Client: The target is a bacterial helix-turn-helix transcriptional regulator.

Target sequence: MQRNRRPSLQTLRVLAALAERPRDWLYGLEIAERTALKSGSLYPILIRCAERGLLESQWLDPIEPGRPPRHAYRILPAGIRALEEAGGSSAPTTNPITSSREYFA

Starting nanobody sequence: EVQLVESGGGLVQPGGSLRLSCAASGFPSNSVYVIGWVRRAPGKGEELVARILVITGYTSYADSVKGRFTISADISKNTAYLQMNSLRVEDTAVYYCARGRPYGGGTVSGFDYWGQGTLVTVSS

A model of the two together, with the target as the first chain:
């Protein structure tokens, strides 16, 4: 599997949502709400991103007793780099501002 | 050149409404960015009042403005808006539009580009 393929728009939405709170663990339902993706689209993306090392997942026990554990997700440094690369920072001929050290959305 | 230009500020009575606009130009056609509205009142620091992750449409607000302010973006017009309802005297500030990348959390230090600011005065 090649890491240098451009991520799909839906994949970028998932990574961007996780990147807003990069130290937090987010549940799949919260990611679905933040991305406006349905579960049938979201969970294959989460699985593929985890396999590629862009994010990680774990089961988290709820604080409230009697609630089942939930699968939670957090972006990894490689996922942040994928967002930076998708931001077009290396296309200077038609976008002079992308030649700076700052990243653009 | 990259620009953010705010408009829509002015004088309004308490309980009134204003809509601020932020016109962007010169940015790449990339949808992975955030737009925020930051205000600075006299004698106070900067406050991030509203933020939108444009690629998803997800919004967040400071507690001080929740339920009263609404941020939105029209990607086709490269314009973001802040609808301010039920305005209060404490909302008096210079309002800045800002744009940045989605990483770094919800702080003003995460914004790379800033507009000139537009003054909103709420007074009877």
């Amino acid at each position: 599997m090649q890491r240098n393929r451009r991520p799909s728009l839906q994949t970028l939405r998932v990574l961007a949502a996780l990147a807003e709170r990069p130290r937090d663990w987010l549940y799949g339902l919260e990611i679905a709400e933040r991305t406006a993706l349905k579960s049938g689209s979201l969970y294959p993306i989460l699985i593929r991103c985890a396999e590629r090392g862009l994010l990680e997942s774990q089961w988290l026990d709820p604080i409230e007793p009697g609630r089942p554990p939930r699968h939670a997700y957090r972006i990894l440094p490689a996922g942040i780099r994928a967002l930076e690369e998708a931001g077009g920072s290396s296309a200077p001929t038609t976008n002079p501002i992308t030649s700076s050290r700052e990243y653009f959305a | 050149e990259v620009q953010l230009v705010e408009s829509g500020g002015g004088l309004v009575q308490p309980g009134g409404s204003l809509r601020l606009s932020c016109a962007a130009s010169g940015f790449p056609s990339n949808s992975v960015y955030v737009i925020g509205w930051v205000r600075r009142a006299p004698g106070k620091g900067e406050e991030l009042v509203a933020r939108i992750l444009v690629i998803t449409g997800y919004t967040s607000y400071a507690d001080s403005v929740k339920g009263r302010f609404t941020i939105s973006a029209d990607i086709s017009k490269n314009t973001a808006y802040l609808q301010m309802n039920s305005l209060r005297v404490e909302d008096t500030a210079v309002y800045y539009c800002a744009r940045g990348r989605p990483y770094g959390g919800g702080t003003v230090s995460g914004f790379d580009y800033w507009g000139q600011g537009t003054l909103v005065t709420v007074s009877s």

Consultant: All the structures and binding outcomes we discuss are computed, not measured.

Client: Numbering sequentially along each chain, the binder's Arg101 sits in CDR3 and only grazes target Glu84. Can R101S be regarded as beneficial for engaging the target?

Consultant: No, it is predicted to be detrimental, so the starting design stays. The mutant has no reliable placement on the target. Even with so little contact, a positive charge near that glutamate may help, and serine offers none.

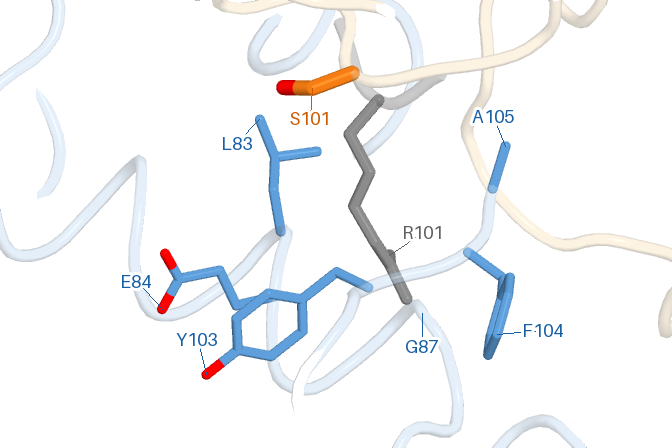
R101S is laid onto the earlier pose near target Leu83, Glu84 and Gly87, with the old side chain gray, the new one orange and target residues blue. Dashes in these pictures mark polar contacts in a single prediction; a bond that most other predictions lack is treated as absent in the text.

Client: In CDR3, Pro102 brushes target Ala16, Ala19 and Glu20, Tyr103 rests against target Ile80 and Glu84, and Tyr113 makes no lasting contact. If P102S, Y103R and Y113D were made, would binding suffer?

Consultant: Yes, predicted binding suffers, and all three are dropped. The model finds no dependable arrangement of the complex. Losing proline could loosen the loop, but its effect cannot be separated from those of the two new charges.

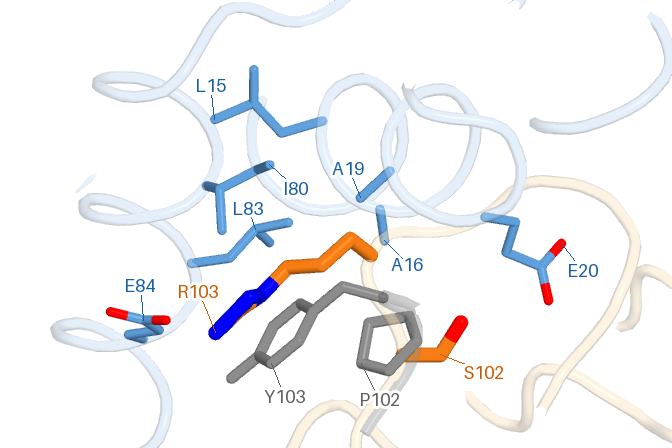
Y103R and P102S are overlaid on the earlier pose beside target Ala16, Ala19, Glu20, Ile80 and Glu84.

Client: Can you tell me whether P102Y, replacing that same lightly touching proline, damages the interface?

Consultant: Yes, binding is expected to suffer, so proline stays. How this mutant sits is uncertain. Tyrosine may be too bulky beside the target helix, and it gives up proline's restraint on the backbone.

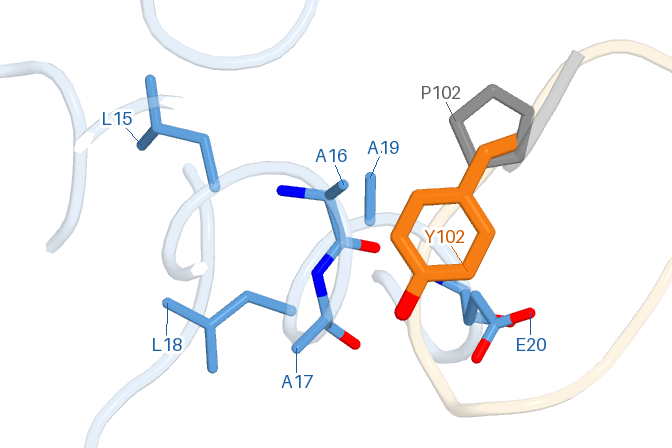
P102Y is placed on the earlier pose next to target Ala16, Ala19 and Glu20.

Client: Leu53 in CDR2 lies against target Ala16 and Glu20. I'm worried L53V might wreck binding. Should I be?

Consultant: Yes, binding is predicted to worsen, and leucine is kept. No convincing pose emerges. Valine is also hydrophobic, but it is shorter and branches closer to the backbone, so it may not reach the surface leucine covers.

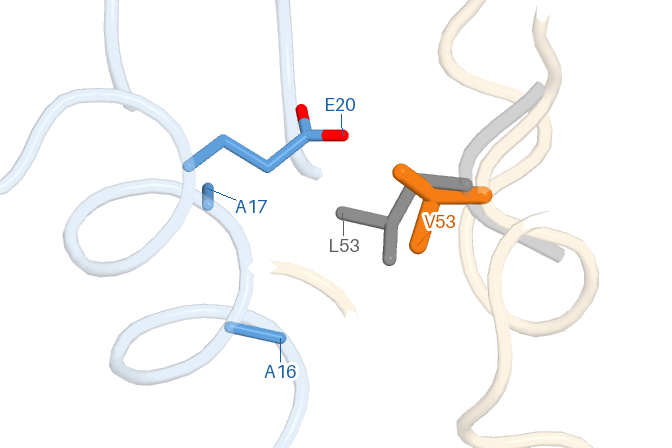
L53V is superimposed on the earlier pose with target Ala16, Ala17 and Glu20.

Client: Pro28 in CDR1 has no consistent contact with the target. Can P28T be considered beneficial?

Consultant: Yes, it is predicted to be beneficial, and this mutant becomes the best design so far. The binder shifts, and its Thr28 just reaches target Gly87. So faint a contact hardly explains the gain; perhaps removing proline lets CDR1 settle differently.

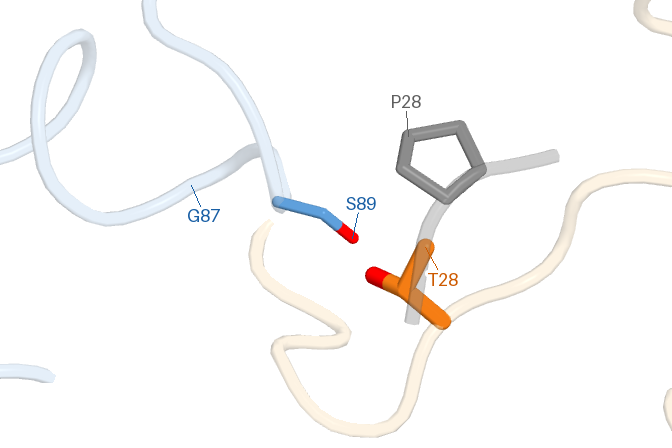
P28T appears near target Gly87 and Ser89, with the old binder laid onto the new pose.

Client: Tyr58 in CDR2 leans on target Arg34. If Y58A were made, would binding suffer?

Consultant: Yes, modelled binding suffers badly, so tyrosine remains. The mutant cannot be placed with confidence. An aromatic ring gives arginine a broad face to lie against, which alanine's methyl group probably cannot replace.

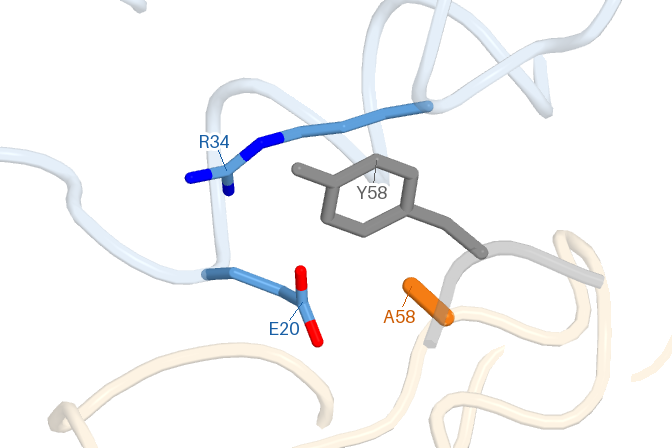
Y58A is shown with target Glu20 and Arg34.

Client: In CDR1, Asn30 now hydrogen-bonds to the backbone of target Ala86, and Tyr33 skims target Gly87 and Gly88. Arg99 in CDR3 has no stable target contact. Could you tell me whether N30E, Y33Q and R99E together damage the interface?

Consultant: Yes, binding is expected to suffer greatly, and none is carried forward. There is no trustworthy pose to inspect. The added negative charge may be unwelcome near target Glu84, or the lost ring may have supported the loops, but no single mutation can be blamed.

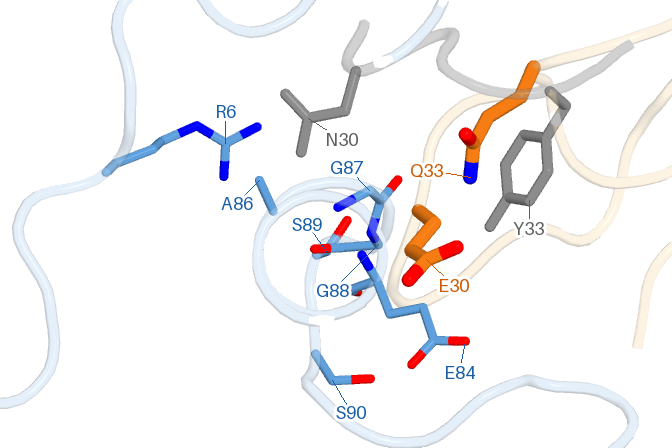
N30E and Y33Q are laid onto the earlier pose near target Glu84, Ala86, Gly87 and Gly88.

Client: Back at the binder's Leu53, still against target Ala16 and Glu20, should I worry that L53H might wreck binding?

Consultant: Yes, binding is predicted to worsen sharply, so leucine stays. The binder's position becomes uncertain. Histidine might seem a partner for glutamate, but its flat, polar ring probably fits the alanine surface less well than leucine does.

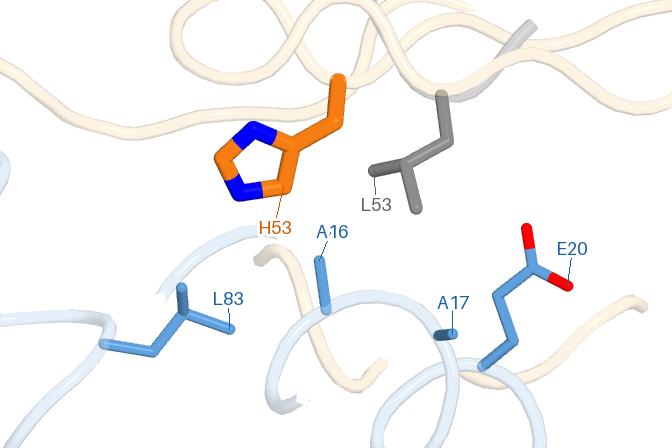
L53H is shown among target Ala16, Ala17, Glu20 and Leu83.

Client: In CDR2, Ile55 nestles against target Leu9, Leu12 and Arg13, with a backbone hydrogen bond to that arginine. Its neighbour Thr56 touches target Arg13 and Thr35 and hydrogen-bonds to the backbone of target Arg34. The binder's Arg101 currently has no steady partner. Can I55R, T56W and R101L be regarded as beneficial?

Consultant: No, they are predicted to be highly detrimental and are discarded. No credible complex results. Plausibly, arginine brings charge onto a hydrophobic patch beside another arginine while tryptophan crowds the site, though the effects are not isolated.

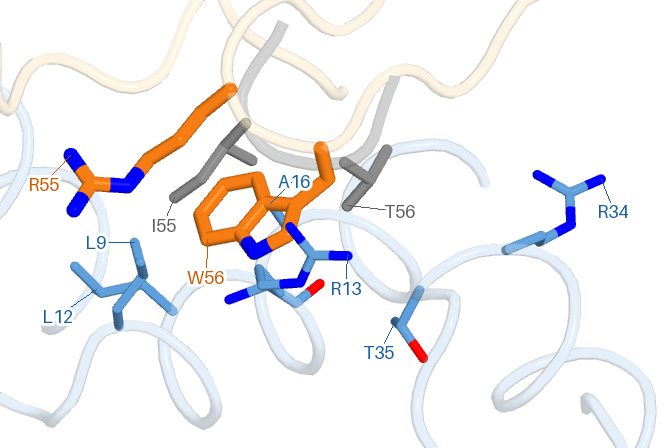
T56W and I55R are overlaid on the earlier pose by target Leu9, Leu12, Arg13, Arg34 and Thr35.

Client: Tyr103 in CDR3 now contacts target Ala19, Ile80 and Glu84, and hydrogen-bonds to that glutamate. If Y103S were made, would binding suffer?

Consultant: No, predicted binding actually improves greatly, making this the best design so far, with P28T retained. Ser103 keeps the hydrogen bond to target Glu84. The pose shifts, bringing binder Arg101 against target Glu84 and binder Pro102 against target Ala16 and Leu83. I infer that the ring was holding the loop away, and that serine supplies a hydroxyl while letting its neighbours move in.

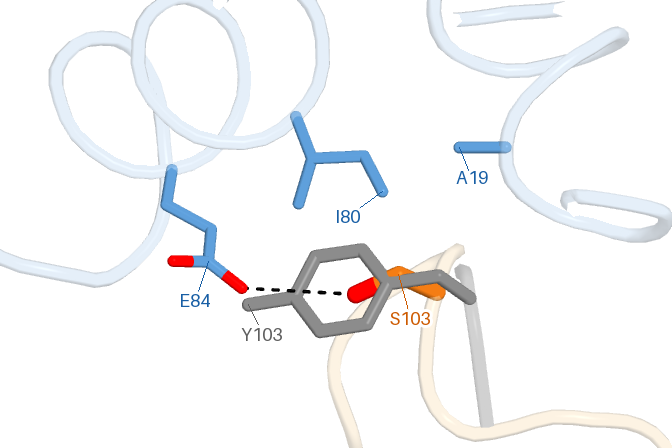
Y103S appears with target Ala19, Ile80 and Glu84, the old binder laid onto the new pose.

Client: The binder's Arg101 now lies along target Glu84 and forms a salt bridge with it. Can you say whether R101P damages the interface?

Consultant: Yes, binding is expected to suffer severely, so arginine is kept. The binder moves, and its Pro101 makes no persistent contact. Losing the charge pair is the likely cause, and proline may also distort CDR3.

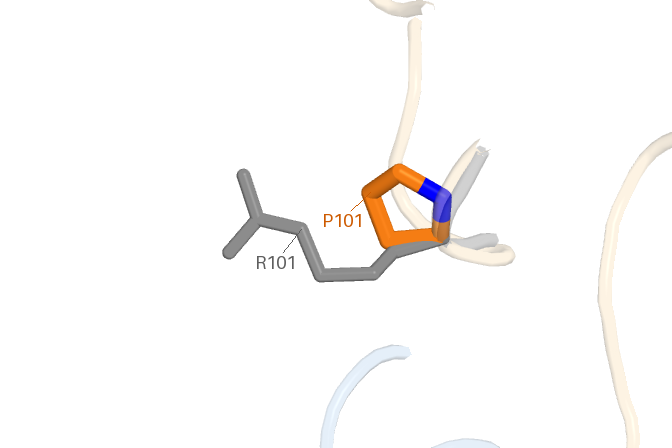
R101P is shown with the old binder laid onto the new pose and no target residue near enough to draw.

Client: Binder Thr56 touches target Arg13 and Thr35, binder Tyr58 meets target Arg34, and binder Arg101 has that salt bridge. I'm worried T56Y, Y58W and R101Y might wreck binding. Should I be?

Consultant: Yes, binding is predicted to become much worse, and the set is rejected. The model settles on no clear pose. Tyrosine cannot replace the salt bridge, and larger rings may overcrowd CDR2, but their shares of the loss are unknown.

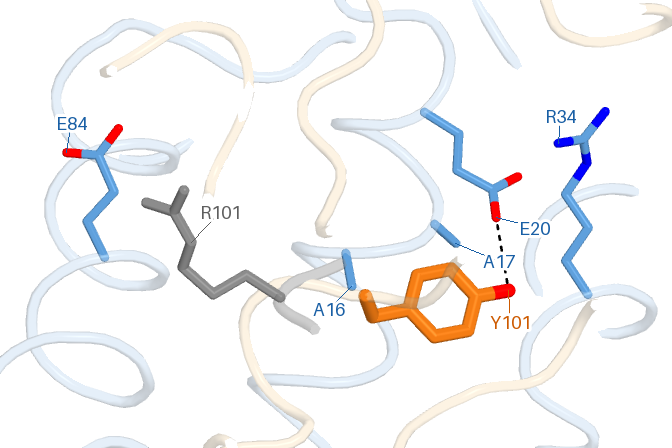
R101Y is shown with target residues including Glu20, Arg34 and Glu84.

Client: Leu53 in CDR2 still covers target Ala16 and Glu20. Can L53Y be counted as beneficial?

Consultant: No, it is predicted to be strongly detrimental, and leucine remains. The mutant lacks a reliable pose. Since smaller valine, polar histidine and larger tyrosine all fare worse, this spot seems to need leucine's shape as well as its hydrophobicity.

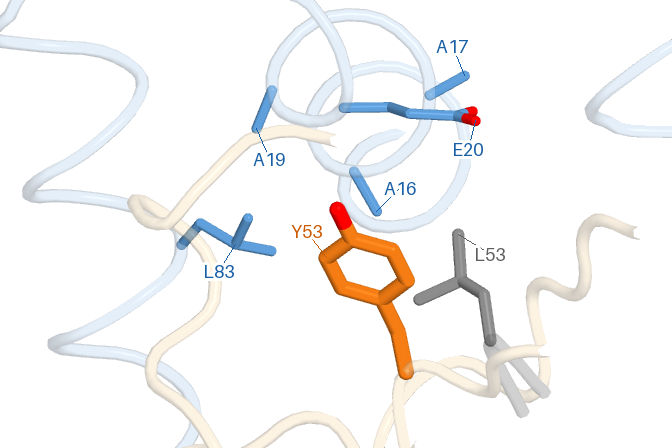
L53Y is shown beside target Ala16, Ala17, Ala19, Glu20 and Leu83.

Client: Pro102 in CDR3 now sits against target Ala16 and Leu83. If P102I were made, would binding suffer?

Consultant: Yes, computed binding suffers heavily, so proline stays. Isoleucine keeps both contacts and adds target Ala19, but the pose changes and binder Arg101 loses its packing against target Glu84. As with tyrosine here, a bulkier residue without proline's ring may disturb the loop's shape, outweighing any local gain.

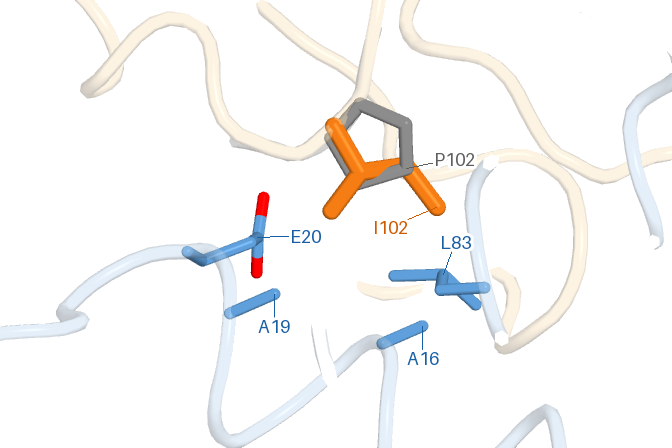
P102I appears among target Ala16, Ala19, Glu20 and Leu83, with the old binder laid onto the new pose.

Client: Asn30 in CDR1 now rests on target Gly87. Would you be able to tell me whether N30S damages the interface?

Consultant: Yes, binding is expected to suffer, and asparagine is retained. Serine still touches target Gly87, and the shifted binder even brings its Thr28 against target Ser90. These contacts do not explain the loss.

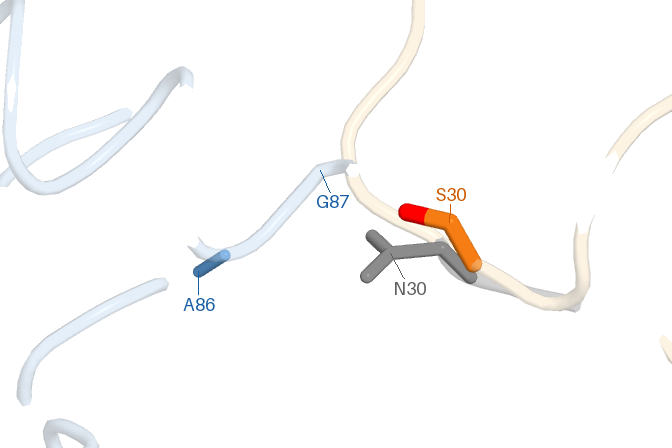
N30S appears beside target Ala86 and Gly87, with the old binder laid onto the new pose.

Client: Val32 in CDR1 contacts target Leu83 and Gly87, while Ser31 beside it and Asp112 in CDR3 have no regular target partners. Should I worry that S31L, V32I and D112E might wreck binding?

Consultant: No, they are predicted to enhance it, and all three join the best design so far. In an adjusted pose, binder Ile32 keeps valine's contacts and adds target Leu12 and Ala86. Binder Leu31 brushes target Leu9, and binder Glu112 grazes target Ile97 and Ser100. Fuller hydrophobic packing is a plausible reason, but the credit belongs to the set.

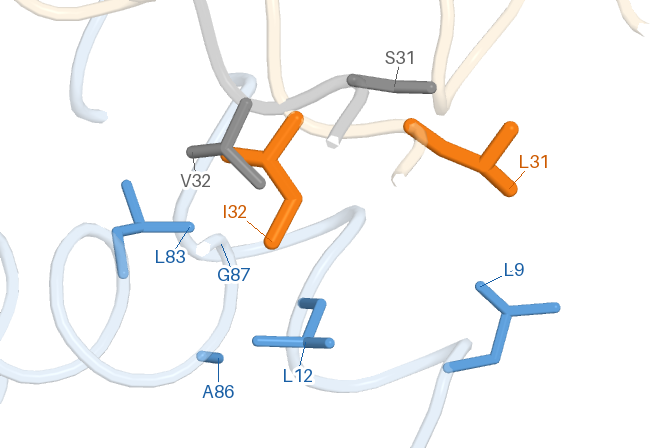
V32I and S31L are shown with target Leu9, Leu12, Leu83, Ala86 and Gly87.

Client: In CDR2, Leu53 meets target Ala16 and Glu20, Ile55 meets target Leu9, Leu12 and Arg13, and Thr56 meets target Arg13 and Thr35. Can L53Y, I55D and T56D be regarded as beneficial?

Consultant: No, they are predicted to be very detrimental and are not kept. No dependable pose is found. Aspartates might seem to suit target Arg13, but burying one against leucines is probably costly. L53Y already fares badly alone, so the aspartates' part is uncertain.

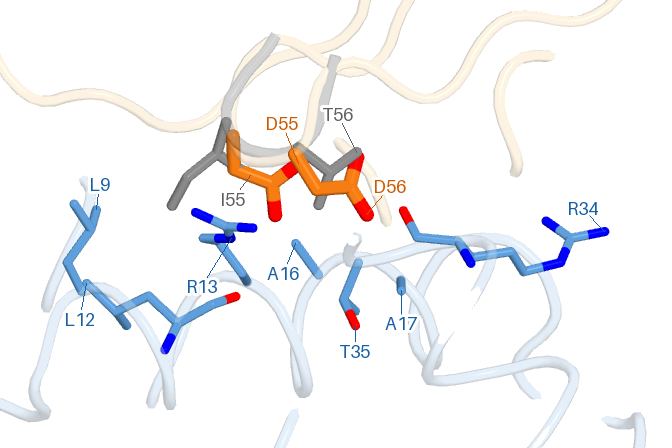
I55D and T56D are laid onto the earlier pose near target Leu9, Leu12, Arg13 and Thr35.

Client: Which design comes out best overall?

Consultant: The one carrying P28T, S31L, V32I, Y103S and D112E. It is predicted to bind far better than the starting design, and its interface is modelled with confidence.

Final sequence: EVQLVESGGGLVQPGGSLRLSCAASGFTSNLIYVIGWVRRAPGKGEELVARILVITGYTSYADSVKGRFTISADISKNTAYLQMNSLRVEDTAVYYCARGRPSGGGTVSGFEYWGQGTLVTVSS

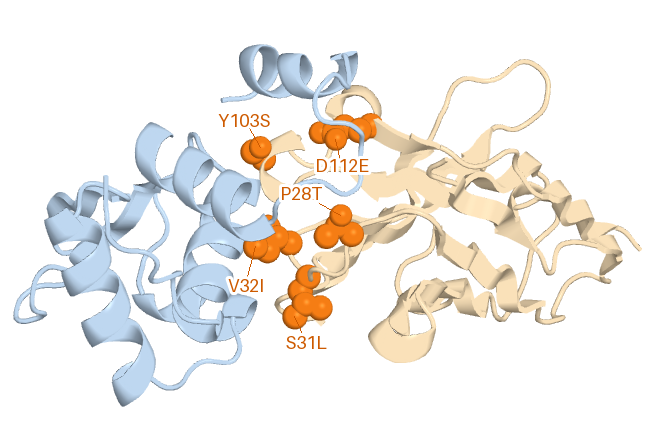
The whole final complex is shown with the target pale blue, the binder pale orange and the side chains that differ from the start as orange spheres.

Client: What does this target want from a binder?

Consultant: The predictions favor closely fitted hydrophobic side chains on its helices, flanked by arginines that pair with its glutamates. In CDR2, that means Leu53 on target Ala16 and Glu20, and Ile55 on target Leu9, Leu12 and Arg13. The binder's compact Thr56 meets target Arg13 and Thr35, and its aromatic Tyr58 supports target Arg34. Binder Arg51 forms a salt bridge with target Glu20, though no mutant tests it.

In CDR3, they favor Arg101 paired with target Glu84, even though the target's own Arg101 puts a like charge nearby. Beside it, the binder does best with rigid Pro102 against target Ala16 and a small serine at position 103. In CDR1, they favor threonine over proline at position 28, and Asn30, which hydrogen-bonds to the backbone of target Gly87 in the final model. Binder Ile32, favored as part of a set, spans target Leu12, Leu83, Ala86 and Gly87.

The predictions argue against resizing the binder's Leu53, stripping the ring from its Tyr58, replacing its Arg101 or Pro102, or loading CDR2 with combinations of charged or bulky residues. They also warn against judging a side chain only by how much it touches, since a smaller one may let the whole loop fit better.